Side-chain changes in a minibinder against a DUF3567 protein

The target is a DUF3567 domain-containing protein from unclassified Betaproteobacteria.

Target sequence: MNVMYNSENYYVVEFLPGRRGIELVDKTMGRAGFLEGAVELKFRASMADLAAGEPSVESVDEFLGHYDALLTNSVAFH

Starting minibinder sequence: SSDEKILKQFERFAKKFKGENDADLQLFNVFYRSLSFEFKEEFLKKFKEFLEKVEDEEVKEKLKKIYDALALEHRRARAAQ

In silico complex, binder last:
């Protein structure tokens, strides 16, 4: 398990080399989702484009927010 | 290449980095995770060179924790090949 990003609003992990896929958590909404297959590939390509273009916490969080509709699992608080 | 653009952007980011916001530390992970495997080693070299120049000891310690975690992960990934 490798932490890819951990802001106030989002938590992102990958499981390489063992498992393909990305877990994305929206801390504000308490929701999580697992990105795999074509969605994972697009996510990784988009992150690389973002990193090449002057990334910030604000722009990374905005980008991650585009995935909120895919986050269908509830995350328990407390 | 995309990797070369990301490394150049990291160098610009590092020159401006002041450590005033702990959330900005996460951008080091973003740079590392966005690079192909062969470019991750060059990133870690540049990160270490930057880290050694940081004068604020509190900021340097936070950066060292991130660097050590990424370097360990990369070493493990190399061994698994």
């Amino acid at each position: 398990m490798n932490v890819m990003y951990n802001s106030e609003n989002y938590y992102v992990v990958e499981f390489l080399p063992g498992r393909r896929g990305i877990e994305l958590v929206d801390k504000t909404m308490g929701r999580a989702g697992f990105l795999e297959g074509a969605v994972e590939l697009k996510f990784r390509a988009s992150m690389a484009d973002l990193a090449a273009g002057e990334p910030s916490v604000e722009s990374v969080d905005e980008f991650l927010g585009h995935y909120d509709a895919l986050l269908t699992n509830s995350v328990a608080f407390h | 290449s995309s990797d070369e653009k990301i490394l150049k952007q990291f160098e610009r980011f590092a020159k401006k980095f002041k450590g005033e916001n702990d959330a900005d530390l996460q951008l080091f992970n973003v740079f590392y995770r966005s690079l192909s495997f062969e470019f991750k080693e060059e990133f870690l070299k540049k990160f270490k060179e930057f880290l050694e120049k940081v004068e604020d000891e509190e900021v340097k310690e936070k950066l060292k924790k991130i660097y050590d975690a990424l370097a360990l992960e990369h070493r493990r990934a190399r061994a698994a090949q």

All structures and binding effects described here are computed, and confirming them would take experiments.

The first candidate, Ser2→Lys, is predicted to bind more tightly than the starting design. In the binder's first helix, serine only grazes target Ala48. The longer lysine rests against that alanine and forms a salt bridge with target Asp49, so added reach and complementary charge may both contribute. This candidate becomes the baseline.

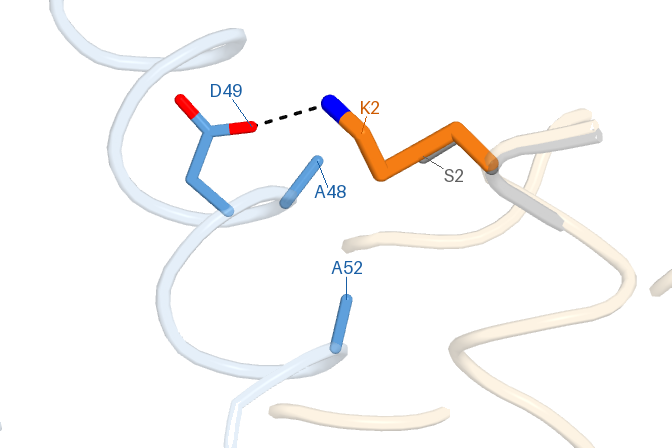
Ser2→Lys near target Ala48, Asp49 and Ala52, with the old side chain gray, the new one orange and target residues blue. Dashes in these pictures mark polar contacts in a single prediction; the discussion ignores those that don't recur across predictions.

With Leu27→Tyr, in the second helix, predicted affinity decreases sharply. Leucine fits against target Pro55, Ser56 and Val57, where a loop leads into a helix. The tyrosine variant cannot be placed reliably on the target, which suggests that this site does not accommodate a large ring with a polar tip. Leucine stays.

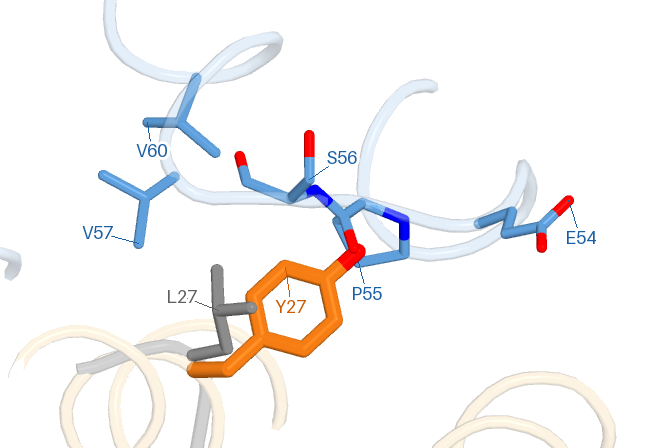
Leu27→Tyr laid onto the baseline pose, beside target Pro55, Ser56 and Val57.

Arg33→His + Glu73→Asp is expected to help. In the second helix, arginine touches target Asn2 and Met4, hydrogen bonds to the Val3 backbone and forms a salt bridge with Glu14. Histidine keeps the Met4 contact and hydrogen bonds to Glu14. In the fourth helix, aspartate adds a hydrogen bond to target Asn2, although, like glutamate, it holds a negative charge near Glu14. Either change could account for the gain, and both enter the baseline.

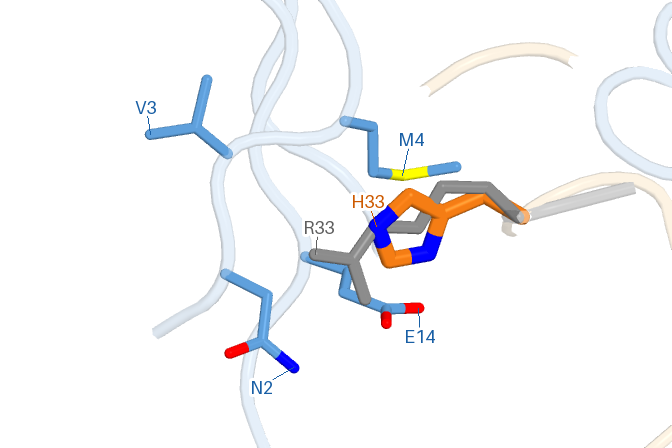
Arg33→His with target Asn2, Val3, Met4 and Glu14.

Predicted affinity increases with Asp73→Ser. Serine preserves the hydrogen bond to target Asn2 without placing an acid near target Glu14, so relief of repulsion is a likely explanation. Elsewhere, binder His33 gains a hydrogen bond to the target's Val3 backbone, and binder Ala80 meets target Pro17. Ser73 is carried forward.

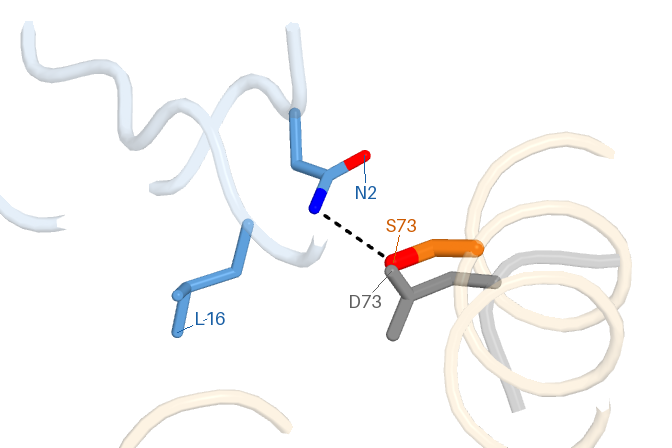
Asp73→Ser with target Asn2 and Leu16.

The Leu27→Arg candidate is predicted to bind far more weakly. The binder shifts, and arginine hydrogen bonds to the backbone of target Lys27 and Thr28 while lying against Met29. Binder Lys2 loses target Ala48 and Asp49, and binder Ile6 loses target Ala51. A long, charged side chain apparently cannot use leucine's site, and its new contacts do not compensate. The baseline stands.

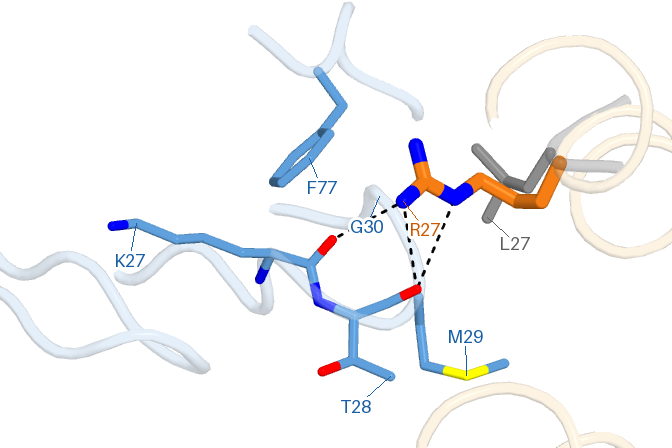
Leu27→Arg with the old binder laid onto the new pose, near target Lys27, Thr28 and Met29.

Gln9→Asn + Leu27→Tyr is expected to hurt badly. In the baseline, Gln9 of the first helix touches target Ala52 and Glu54, close to the stretch that Leu27 covers. The variant has no dependable pose from which to read new contacts. Tyrosine alone already causes a large predicted loss, so the effect of asparagine cannot be judged. Neither change is kept.

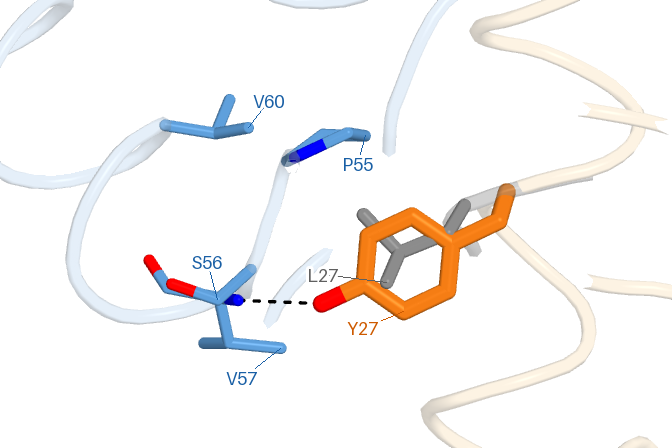
Leu27→Tyr, from the paired changes, with target Pro55, Ser56, Val57 and Val60.

Lys2→Val leaves predicted affinity about the same. Valine retains contact with target Ala48 but gives up the salt bridge to Asp49. This qualifies the reading of the first candidate: covering Ala48 better than serine does may matter more than supplying a charge. The baseline keeps lysine.

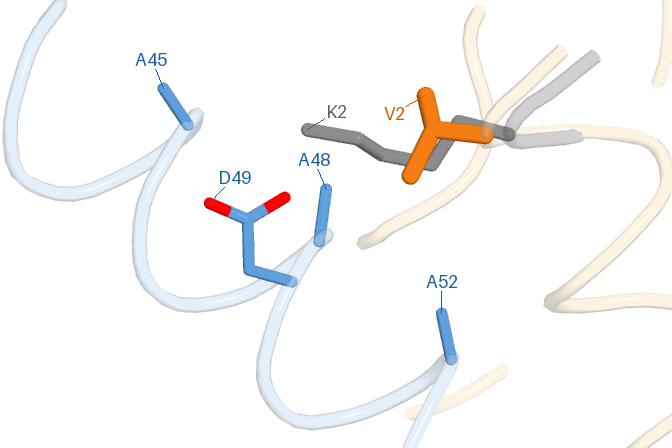
Lys2→Val near target Ala45, Ala48, Asp49 and Ala52.

Ala23→Asp is expected neither to help nor to hurt. Alanine, in the second helix, touches target Val57. Aspartate also reaches target Ser7 and Glu8 and hydrogen bonds to the Glu8 backbone, but sits close to that residue's negative charge. The new contacts and the repulsion may cancel, and alanine remains.

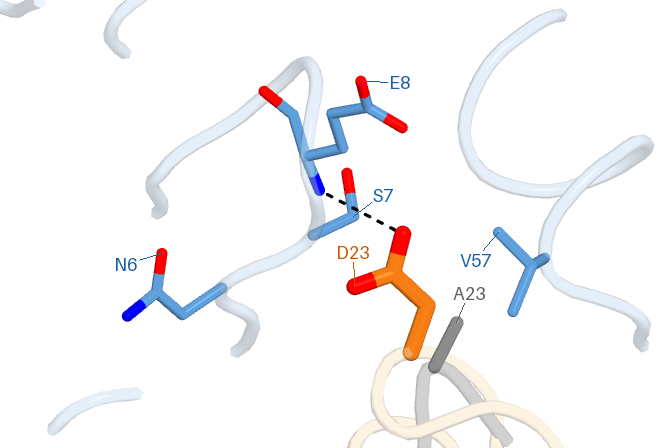
Ala23→Asp among target Ser7, Glu8 and Val57.

For Ile6→Glu, predicted affinity decreases greatly. Isoleucine extends from the first helix onto target Ala48, Ala51 and Ala52, a nonpolar patch on one helical face. With glutamate, no trustworthy arrangement of the complex emerges. The probable cause is the cost of stripping water from a carboxylate against methyl groups that offer it no partner. The change is dropped.

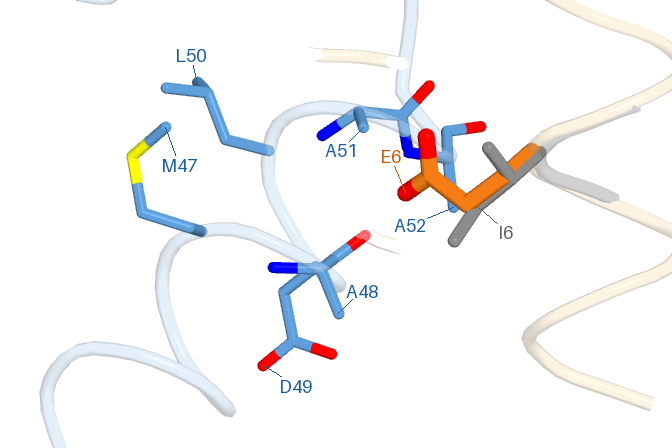
Ile6→Glu laid onto the baseline pose, facing target Ala48, Ala51 and Ala52.

His33→Tyr is predicted to bind about as tightly as the baseline. Histidine touches target Met4 and hydrogen bonds to the Val3 backbone. Tyrosine loses that bond but spreads across target Asn2, Met4 and Glu14, so broader contact with these strands may make up the difference. Histidine is retained.

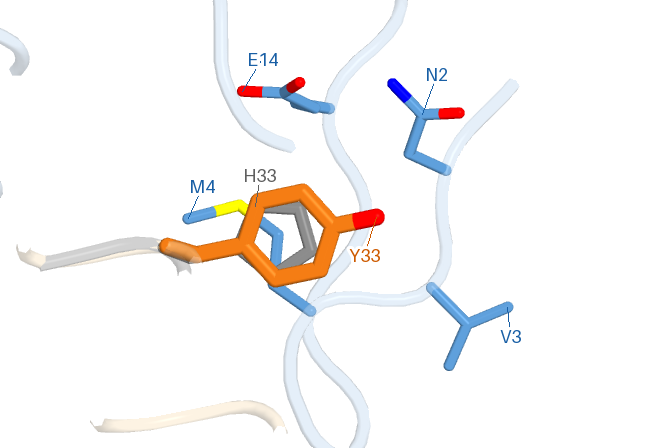
His33→Tyr against target Asn2, Val3, Met4 and Glu14.

Phe31→Leu makes little difference to predicted affinity. This second-helix position trades contact with target Pro55 for Ala51. Binder Lys5, Gln9 and Arg12 gain interactions with target Ala52 or Glu54, while binder Lys16 loses its salt bridge to Glu54 and binder Ser34 its hydrogen bond to the target's Met47 backbone. The interface seems able to adjust around either hydrophobic residue. Phenylalanine stays.

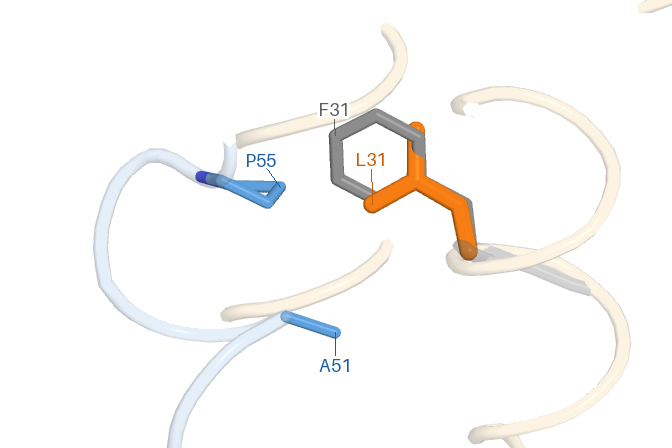
Phe31→Leu with target Ala51 and Pro55.

With Asp24→Glu + Lys60→Tyr, predicted binding is essentially unchanged. Either acid at position 24, in the second helix, only brushes target Val57, and neither residue at position 60, in the fourth, makes lasting contact with the target. Binder Leu27 loses contact with target Pro55, and binder Val30 with target Met47, at no evident cost. The pair is not adopted.

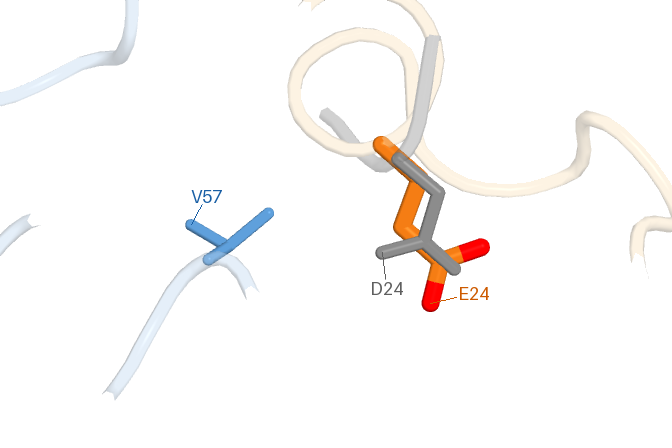
Asp24→Glu near target Val57.

Val30→Ile + Ser34→Ala is expected to be roughly neutral. Both positions lie in the second helix. Isoleucine keeps valine's contact with target Tyr5 but exchanges Met47 for Val60. Alanine touches target Met47, whereas serine hydrogen bonds to its backbone and touches Ala48. Binder His33 also gains contact with target Glu14, and binder Leu27 loses target Pro55. The changes may compensate for each other, but neither is tested alone, and the baseline stands.

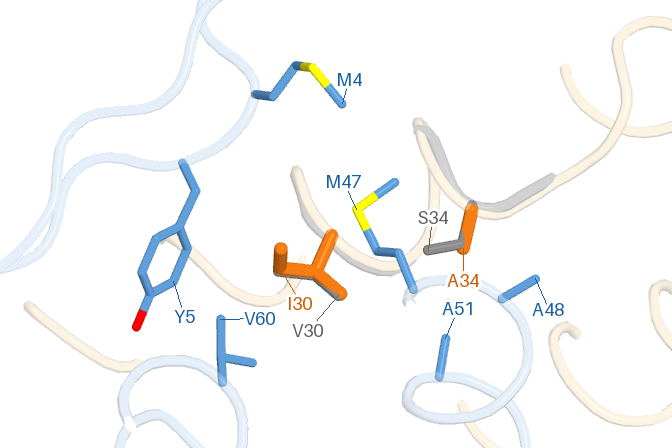
Val30→Ile + Ser34→Ala with target Tyr5, Met47, Ala48 and Val60.

Leu27→Asn is predicted to bind much more weakly. Leucine's fit against target Pro55, Ser56 and Val57 gives way to an uncertain pose. Asparagine is close to leucine in size, so excess bulk cannot explain all the losses here. Tyrosine, arginine and asparagine each introduce a polar group, which points to a need for nonpolar contact. Leucine is kept.

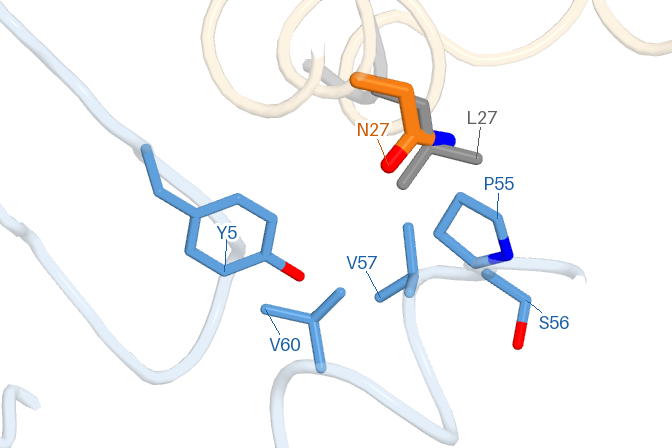
Leu27→Asn with target Tyr5, Pro55, Ser56, Val57 and Val60.

Predicted affinity holds steady with Ala23→Val. Valine maintains the contact with target Val57 and adds Ser7, while binder Val30 loses target Met47. Taken with the aspartate result, this suggests a tolerant position where extra contact brings little benefit. The baseline retains alanine.

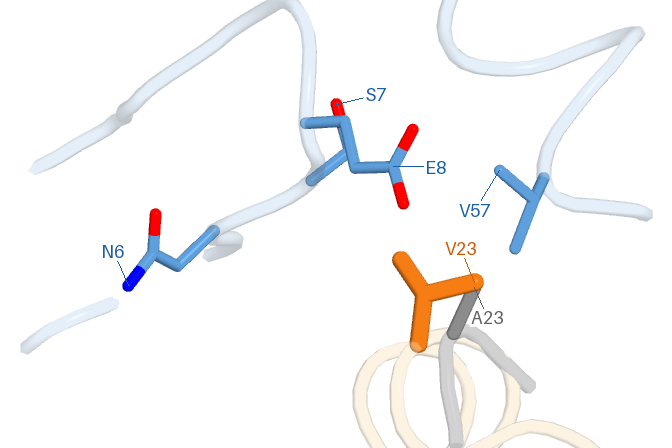
Ala23→Val beside target Ser7 and Val57.

Gln9→Lys has no clear effect on predicted binding. Like glutamine, lysine lies against target Ala52 and Glu54, and it adds a salt bridge to the latter. Binder Lys16, however, loses its own bridge to that glutamate, so the ion pair appears simply to move. Glutamine remains.

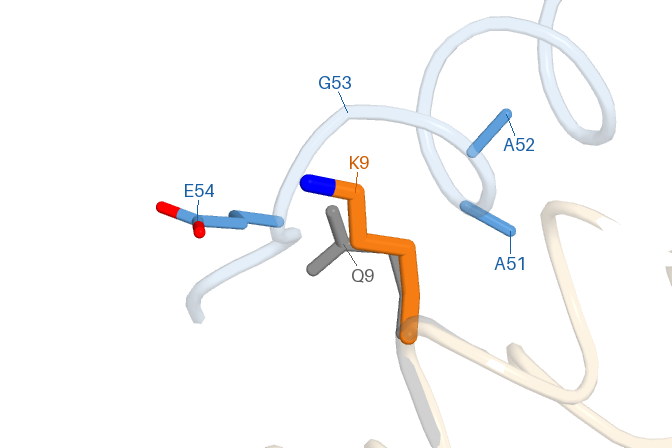
Gln9→Lys near target Ala52, Gly53 and Glu54.

The Ile6→Leu candidate is expected to bind about as well as the baseline. Leucine covers target Ala51 and Ala52 but not Ala48. Binder Gln9 also loses contact with Ala52, and binder Ser34 its hydrogen bond to target Met47. Compared with the glutamate result, this suggests that hydrophobic character matters more here than exact branching. Isoleucine stays.

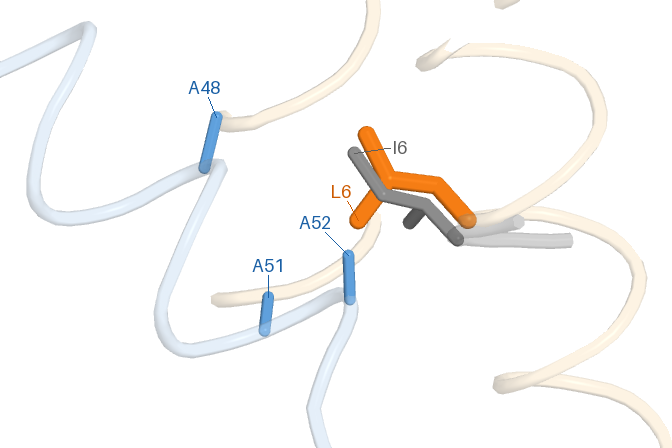
Ile6→Leu facing target Ala48, Ala51 and Ala52.

With Gln9→Arg, predicted affinity is about level. Arginine lies along target Ala52 and Gly53 and hydrogen bonds to their backbones, and binder Lys5 gains contact with Ala52. Glutamine's contact with target Glu54 disappears, as does the salt bridge from binder Lys16, plausibly offsetting the gains. The change is not carried forward.

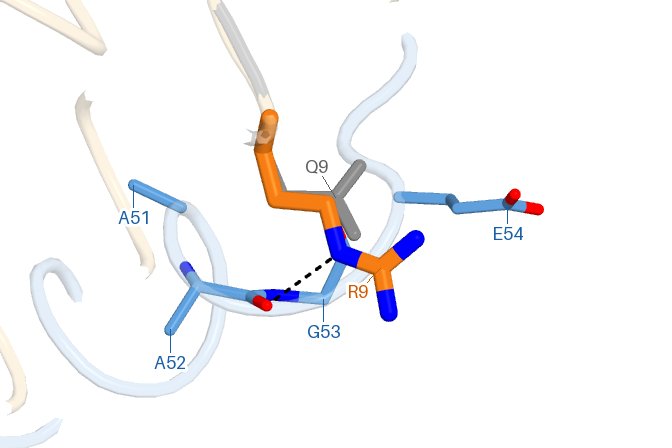
Gln9→Arg alongside target Ala52, Gly53 and Glu54.

The best design overall carries Ser2→Lys + Arg33→His + Glu73→Ser, the last by way of aspartate. It is predicted to bind far more tightly than the starting design, and its interface is modelled with confidence.

Final sequence: SKDEKILKQFERFAKKFKGENDADLQLFNVFYHSLSFEFKEEFLKKFKEFLEKVEDEEVKEKLKKIYDALALSHRRARAAQ

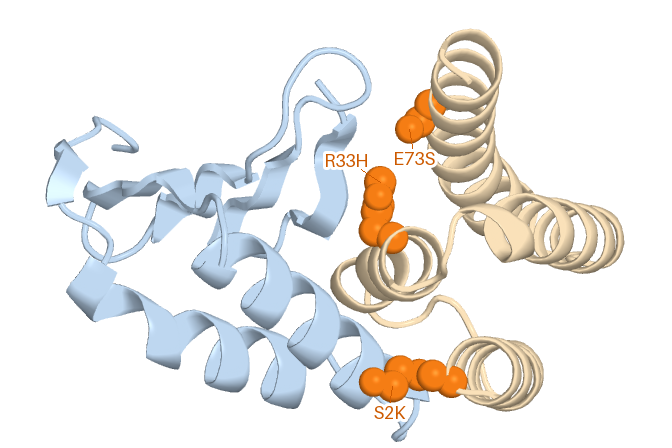
The final complex, with the target pale blue, the binder pale orange and side chains that differ from the start shown as orange spheres.

The predictions favor a binder anchored by aliphatic side chains: leucine at position 27 against target Pro55, Ser56 and Val57, and isoleucine or leucine at position 6 against target Ala48, Ala51 and Ala52. Binder Val30 and Phe31 extend this nonpolar surface, with leucine an acceptable alternative at 31. In the final model, binder Gln26 and Ser34 hydrogen bond to the target backbone at Asn6 and Met47, and binder Lys16 pairs with target Glu54, although none of these is tested in isolation.

Around that core, the predictions favor lysine or valine at binder position 2 to cover target Ala48, histidine or tyrosine at 33 against target Met4, and a small, neutral hydrogen-bonding residue such as serine at 73 beside target Asn2. Positions 9 and 23 tolerate several side chains without predicted gain. The features to avoid are polar or charged groups at 27, an acid at 6, and a negative charge at 73 close to target Glu14.